# Shaping a minibinder against glutaredoxin

The starting design is a helical minibinder of 66 residues that rests its second and fourth helices, and the loops leading into them, against glutaredoxin.

Target sequence: MELKEQIINDIKTNSIMLYMKGTPEMPQCGFSNAVVQVLNHYGVEYNSTNVLADPEIRVKLSEYSNWPTIPQLFVKGELIGGADIAMELHNNGQLLDILDSPGEKIE

Starting design: ESENRRAARRFARELAKYEPKAAKAVRRLIREVGNPTPEQIRNLLKSKSDPEDAEILFEMYLKVLQ

Predicted starting complex, target first:
Amino acid sequence: MELKEQIINDIKTNSIMLYMKGTPEMPQCGFSNAVVQVLNHYGVEYNSTNVLADPEIRVKLSEYSNWPTIPQLFVKGELIGGADIAMELHNNGQLLDILDSPGEKIE
Amino acid sequence: ESENRRAARRFARELAKYEPKAAKAVRRLIREVGNPTPEQIRNLLKSKSDPEDAEILFEMYLKVLQ
Repeated sequence: MELKEQIINDIKTNSIMLYMKGTPEMPQCGFSNAVVQVLNHYGVEYNSTNVLADPEIRVKLSEYSNWPTIPQLFVKGELIGGADIAMELHNNGQLLDILDSPGEKIE
Repeated sequence: ESENRRAARRFARELAKYEPKAAKAVRRLIREVGNPTPEQIRNLLKSKSDPEDAEILFEMYLKVLQ
């Protein structure tokens, strides 16, 4: 399976999917760490991919998402945004509703 | 208005879609120096982002500068 197809499949099949620098246990970027801390705060289950493992990952991801930077947070197959957007939604009280949202209304 | 100032303002507008805090920093730079040079933009991005992301955002700036 080609890398781009793997990325799209992971986004579509995982309810919450985070592309980050490093891992949730060892973030390698303050922006990635901020998203991890917020997700851990809510105690939600999520999957992640460390884009530093293969430079092609962020290239193909950003081609698909049209988002230039890392991290990128996907919920129910939809791009929420990067670190700044996720933190803004957290601070205004909207992020948990998105993470728990019945976004499955997309038909 | 100088080409550099115009490009920096356009860049801040585009950047705000993805990196609102960095966009605020660019607007502050415009206020402080008036006509920020491409090197000043690049250095600001390096201070606000990891090296790889800073270069990607700088490429976005260069496209706006044209």

The binder's Tyr18 lies against target Trp67 and Pro68, while binder residues 19 to 21 sit by target Asp84. The binder's acidic Asp50, Glu52 and Asp53 face a basic patch formed by target Lys21 and Arg58, and its Ile56, Leu57 and Met60 cover target Pro68 and Thr69.

Every structure and binding effect here is computed, and none has been measured. Each trial mutates the incumbent, the best design so far, and only a predicted gain is carried forward.

## I56V

What happens when the binder's Ile56, in helix 4, shrinks to valine? Predicted binding is about the same. Both side chains rest on target Pro68, so the extra carbon appears dispensable.

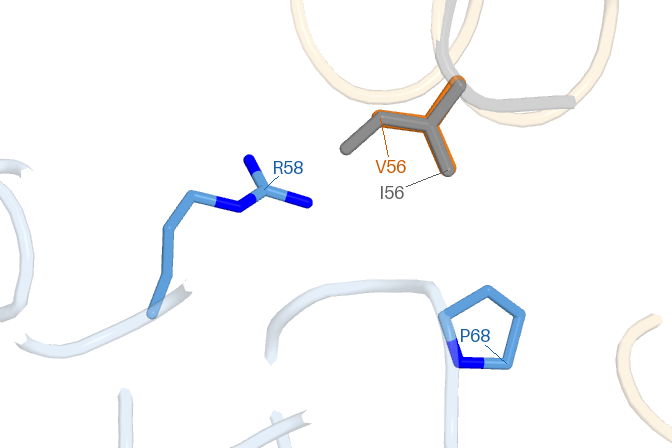
I56V beside target Arg58 and Pro68, with the old side chain in gray, the new one in orange and target residues in blue. The close-ups each come from a single predicted structure, whose polar contacts are dashed; a bond that most other predictions lack is treated as absent in the text.

## P20K

How does lysine fare in place of the binder's Pro20, at the start of helix 2? It comes out level in the prediction. Proline touches target Asp84 and Ile85, whereas lysine forms a salt bridge with target Glu88, perhaps an even trade.

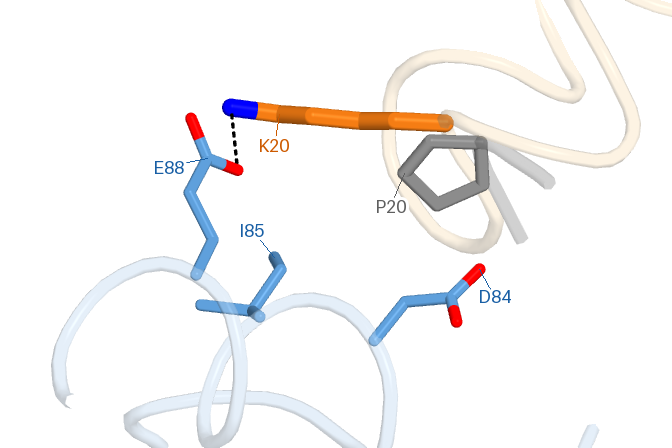
P20K with target Asp84, Ile85 and Glu88.

## K21E

What if the binder's Lys21, in helix 2, reverses its charge to become glutamate? Little change in binding is expected. The residue stays against target Asp84 but loses a backbone hydrogen bond to it. A positive charge seems unnecessary here.

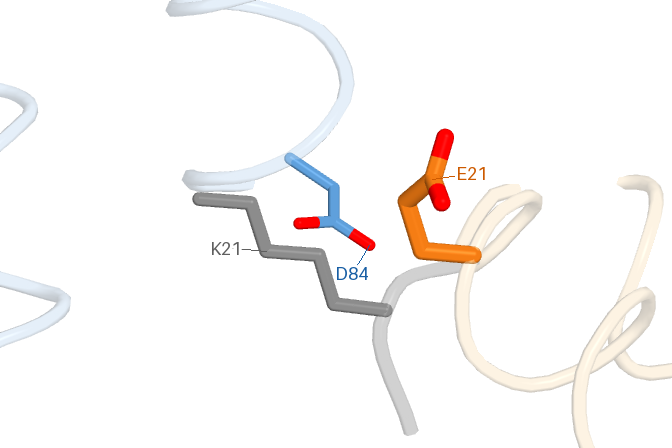
The binder's K21E mutation beside target Asp84.

## L57K

What does lysine do in place of the binder's Leu57, in helix 4? The variant is predicted to bind worse. Leucine sits against target Thr69, and with lysine the binder cannot be placed reliably. The cost of partly burying a charge is one possible reason.

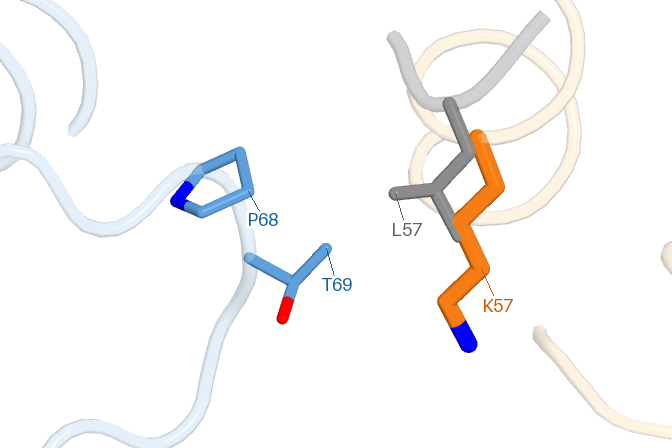
L57K with target Pro68 and Thr69.

## Y18F/D50T/M60R

What if the binder's loop residues Tyr18 and Asp50 become phenylalanine and threonine, while Met60 in helix 4 becomes arginine? The combination underperforms in silico.

In the incumbent, Tyr18 meets target Trp67 and Pro68, Asp50 pairs with target Lys21 and touches target Cys29, and Met60 covers target Pro68. The variant has no dependable bound arrangement, and no single mutation can be blamed.

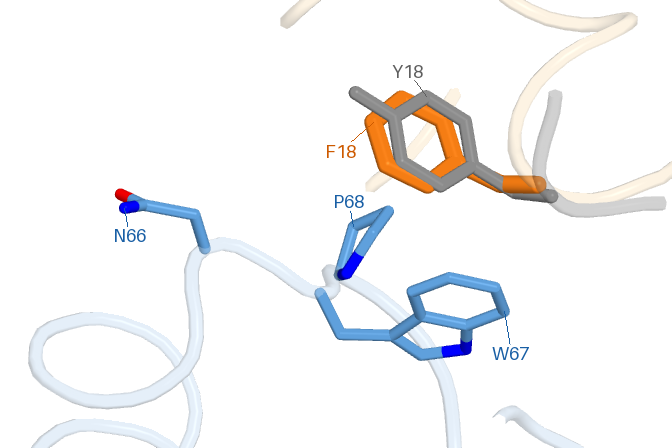
Y18F with target Asn66, Trp67 and Pro68.

## E52W

How does tryptophan compare with the binder's Glu52, in helix 4? It is expected to hurt binding. Glutamate forms a salt bridge with target Arg58, which a bulky, uncharged ring cannot do. That may explain the loss, though the variant's placement is uncertain.

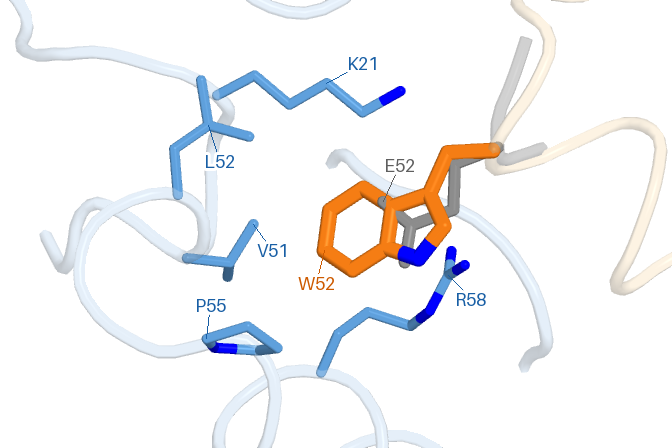
E52W with target Lys21, Val51, Leu52, Pro55 and Arg58.

## E14V

What follows when the binder's Glu14, in helix 1, becomes valine? The result is a predicted gain, and E14V enters the incumbent.

Glutamate has no lasting contact with the target, and valine only grazes target Trp67. Nearby, binder Tyr18 exchanges target Pro68 for Leu79, and binder Glu19 gains contact with Trp67. The benefit may therefore be indirect, arising from how these neighbors settle.

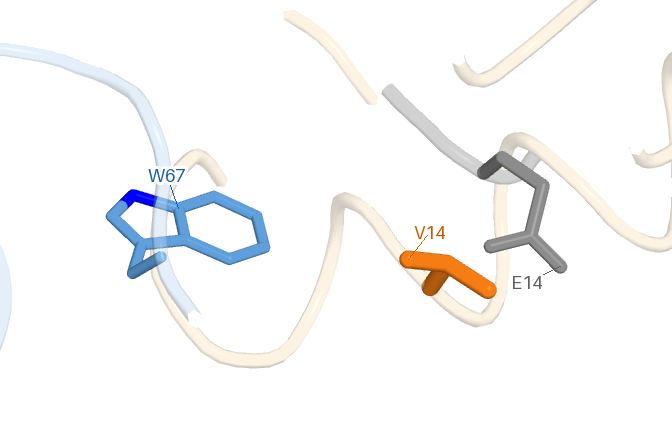
E14V beside target Trp67.

## K21S/N35S/E52D

What if serines replace the binder's Lys21 in helix 2 and Asn35 in a loop, while its Glu52 shortens to aspartate? The design comes out ahead in the prediction and becomes the incumbent.

Ser21 makes a backbone hydrogen bond to target Asp84, where the outgoing lysine simply rests against it. Position 35 makes no consistent target contact either way. Asp52 keeps the salt bridge to target Arg58 and adds one to target Lys21, and binder Asp53 gains a hydrogen bond to the backbone of target Ile70. Better charge pairing is plausible, but the mutations' contributions cannot be separated.

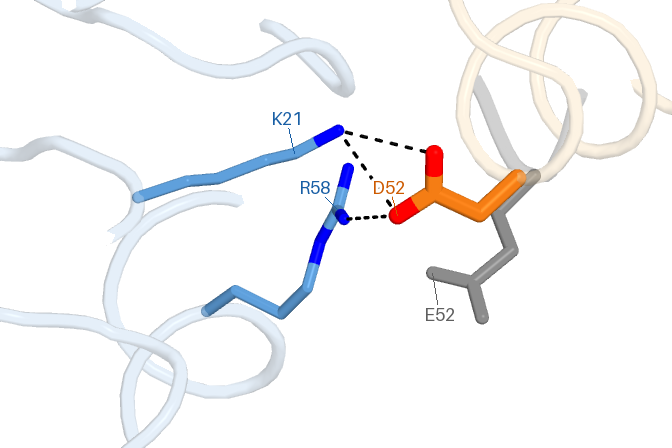
E52D with target Lys21 and Arg58.

## D53V

What does valine do in place of the binder's Asp53, in helix 4? It brings a large predicted loss. Aspartate pairs with the target's Lys21 and Arg58, touches its Thr69 and hydrogen-bonds to its Ile70 backbone. A valine side chain offers neither charge nor hydrogen bonding, which may be why no reliable complex emerges.

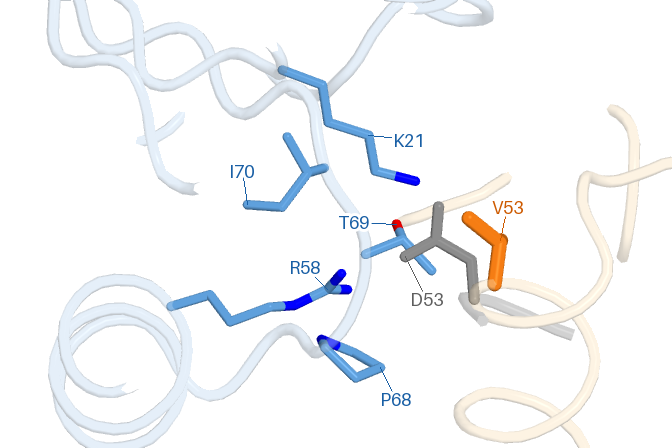
D53V, laid onto the earlier design's pose, with target Lys21, Arg58, Pro68, Thr69 and Ile70.

## D53H

And what about histidine in place of the same Asp53? It is predicted to bind worse. His53 lies against target Phe31 and Thr69, without aspartate's salt bridges or backbone bond. Binder Asp50 also loses its bridge to target Lys21.

New contacts, such as binder Ser49 against Phe31, apparently do not compensate. Both substitutions suggest that this site favors a carboxylate.

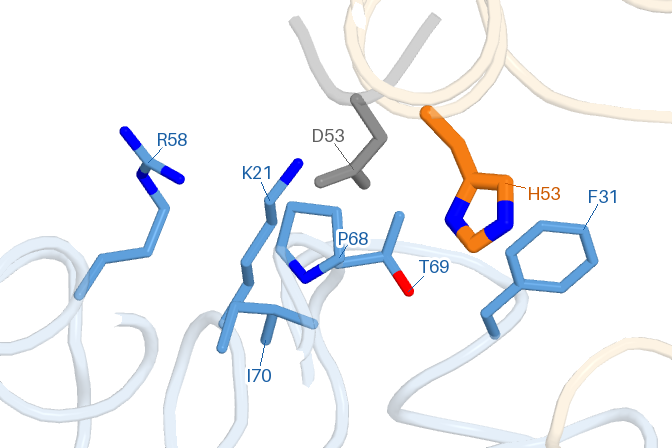
D53H with target Lys21, Phe31, Arg58, Pro68, Thr69 and Ile70.

## A22M/I56V/M60D

How does the binder fare with methionine for Ala22 in helix 2, plus valine for Ile56 and aspartate for Met60 in helix 4? It comes out behind in the prediction.

Position 22 loses its faint contact with target Asp84. Val56 still meets target Pro68, but Asp60 only skims that ring. Since I56V alone is neutral in the starting design, suspicion falls on the other mutations, perhaps on putting a charge beside nonpolar proline.

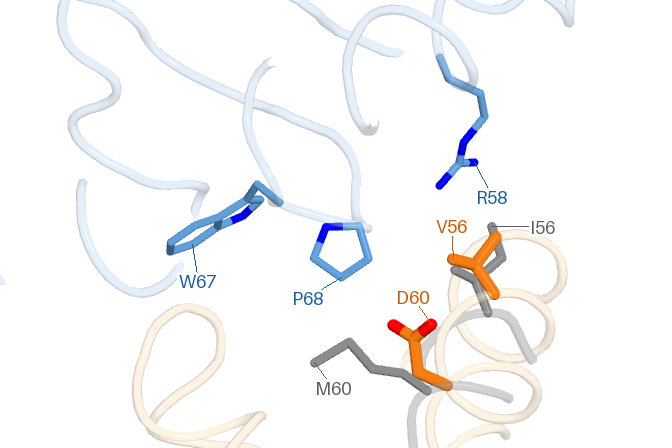
I56V/M60D with target Arg58, Trp67 and Pro68.

## E19M

What happens when the binder's loop residue Glu19 becomes methionine? The design is predicted to bind far better and takes over as the incumbent.

Glutamate touches target Trp67 and hydrogen-bonds to target Thr69, but holds its negative charge near target Asp84. Methionine gives up the hydrogen bond and fits against both Trp67 and Asp84, probably relieving repulsion while adding nonpolar contact. Binder Pro20 also shifts from target Asp84 to Glu88, and binder Ser21 gains hydrogen bonds to both.

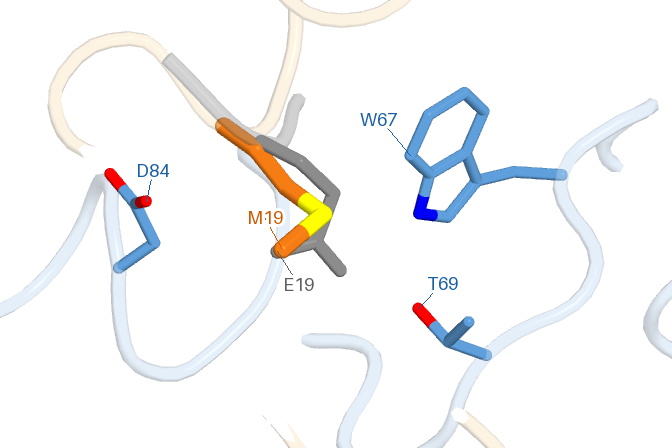
E19M with target Trp67, Thr69 and Asp84.

## M60L

How does leucine compare with the binder's Met60, in helix 4? The two are about even in silico. Leucine does not maintain methionine's contact with target Pro68, so that contact seems expendable, at least while the residue stays hydrophobic.

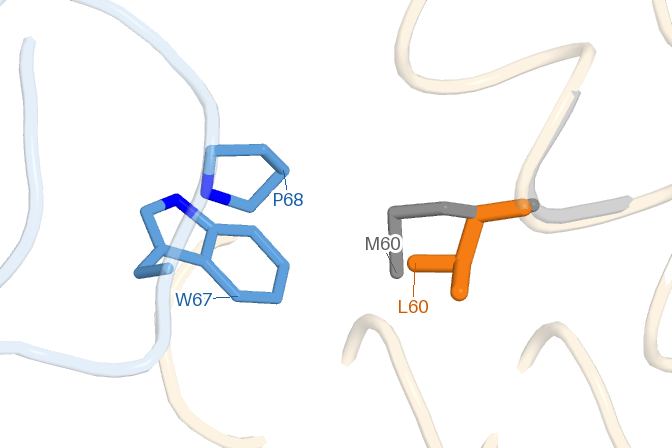
M60L with target Trp67 and Pro68.

## P20R

What if arginine replaces the binder's Pro20, in helix 2? This is expected to hurt binding greatly. Arginine keeps contact with target Ile85 and Glu88 and adds a salt bridge to the latter. However, binder Ser21 loses hydrogen bonds to target Asp84 and Glu88, and binder Asp53 loses its bond to the target's Ile70 backbone.

The disturbance may thus spread across the interface. Lysine is tolerated here in the starting design, so the cost could depend on arginine itself or on the mutations adopted since.

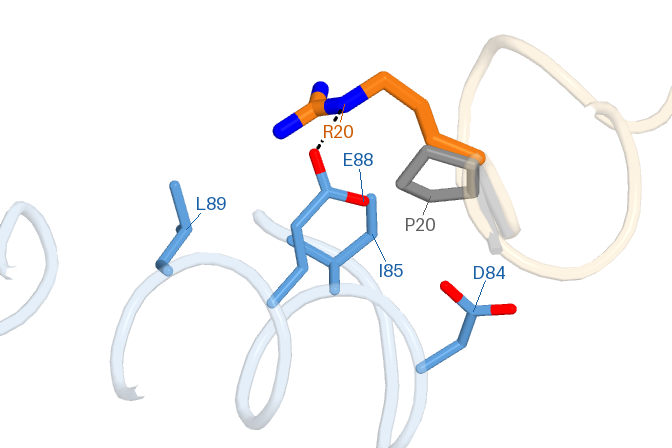
P20R with target Asp84, Ile85, Glu88 and Leu89.

## V14W

What comes of enlarging the binder's Val14, in helix 1, to tryptophan? Predicted binding hardly moves. Where valine brushes target Trp67, tryptophan leans on both it and target Pro68. Possibly offsetting this, binder Met60 leaves Pro68 and binder Ser21 loses hydrogen bonds to target Asp84 and Glu88.

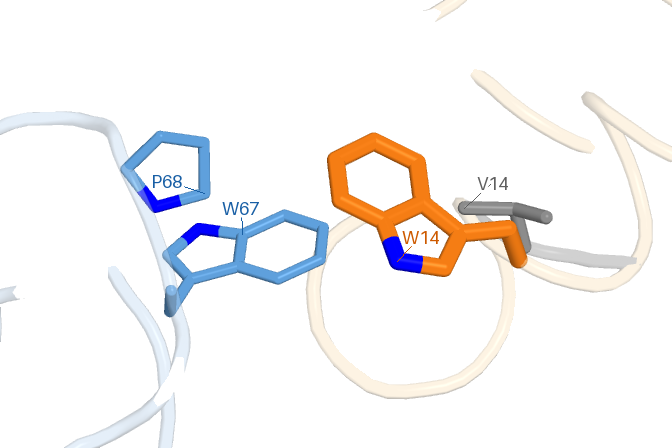
V14W with target Trp67 and Pro68.

## L57Y

How does tyrosine fare in place of the binder's Leu57, in helix 4? It falls far behind in the prediction. Tyrosine keeps leucine's contact with target Thr69, adds a hydrogen bond to it and reaches target Pro68. Meanwhile, binder Tyr18 leaves target Leu79, Ile80 and Gly81 for Pro68.

Together with L57K, this suggests a space suited to a moderately sized, nonpolar side chain.

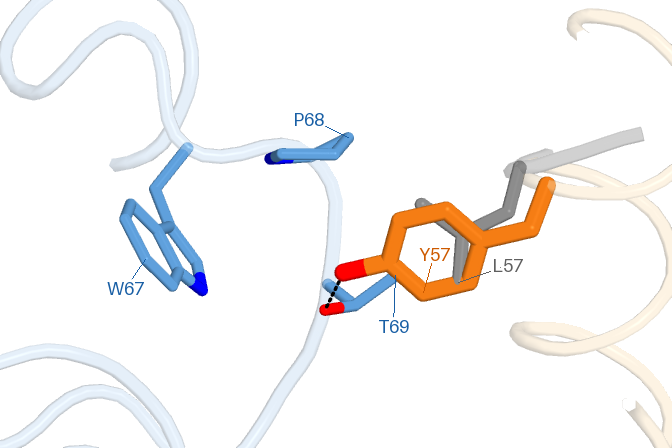
L57Y with target Trp67, Pro68 and Thr69.

## M60N

What does asparagine do in place of the binder's Met60? It gives a predicted loss. Contact with target Pro68 becomes marginal, and binder Ser21 loses hydrogen bonds to target Asp84 and Glu88.

V14W sheds those contacts at no net cost, so they are an incomplete explanation. Given that leucine is tolerated, asparagine's polarity or weaker preference for helices may matter more.

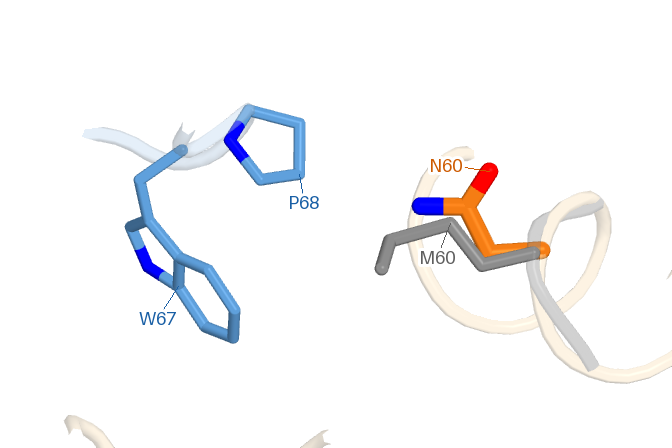
M60N with target Trp67 and Pro68.

## Y18R

What if the binder's loop residue Tyr18 becomes arginine? The prediction is essentially a tie, so the incumbent stays. Tyrosine lies across target Trp67, Leu79, Ile80 and Gly81. Arginine stays against Trp67 and Leu79 and hydrogen-bonds to the backbone of Leu79 and Ile80, apparently a comparable way to occupy this surface.

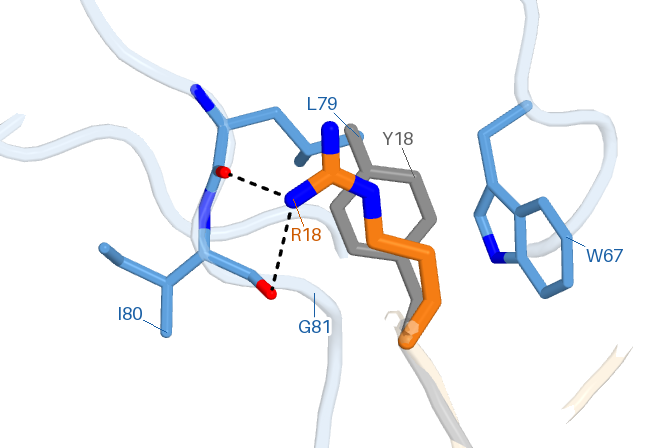
Y18R with target Trp67, Leu79, Ile80 and Gly81.

## The final design and what the target wants

The best design overall carries E14V/E19M/K21S/N35S/E52D. It is predicted to bind far better than the start, and its interface is modelled with confidence.

Final design: ESENRRAARRFARVLAKYMPSAAKAVRRLIREVGSPTPEQIRNLLKSKSDPDDAEILFEMYLKVLQ

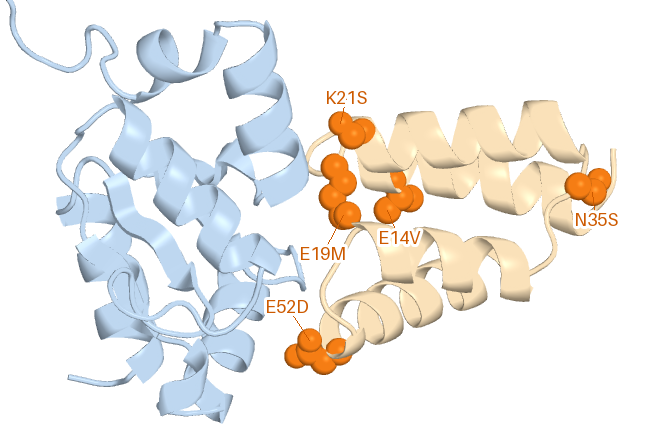
The final complex, with the target in pale blue, the binder in pale orange and side chains that differ from the start as orange spheres.

The predictions favor an acidic cluster at binder positions 50, 52 and 53, facing target Lys21 and Arg58, with the clearest evidence for Asp53. Over target Pro68 and Thr69, they favor moderately sized hydrophobic residues: isoleucine or valine at binder position 56, leucine at 57, and methionine or leucine at 60.

Around target Trp67, they favor methionine at binder position 19 and a nonpolar residue at 14, with either tyrosine or arginine at 18. Binder Pro20 and Ser21 suit the target helix bearing Asp84 and Glu88, where the final model also shows a backbone hydrogen bond from binder Ala22 and a salt bridge from binder Lys24.

On the binder, the predictions argue against an acid at 19, tryptophan at 52, losing the carboxylate at 53, lysine or tyrosine at 57, polar residues at 60, and arginine at 20 in the final setting. An added salt bridge or hydrogen bond can accompany a large predicted loss, so each should be weighed against what the rest of the interface gives up.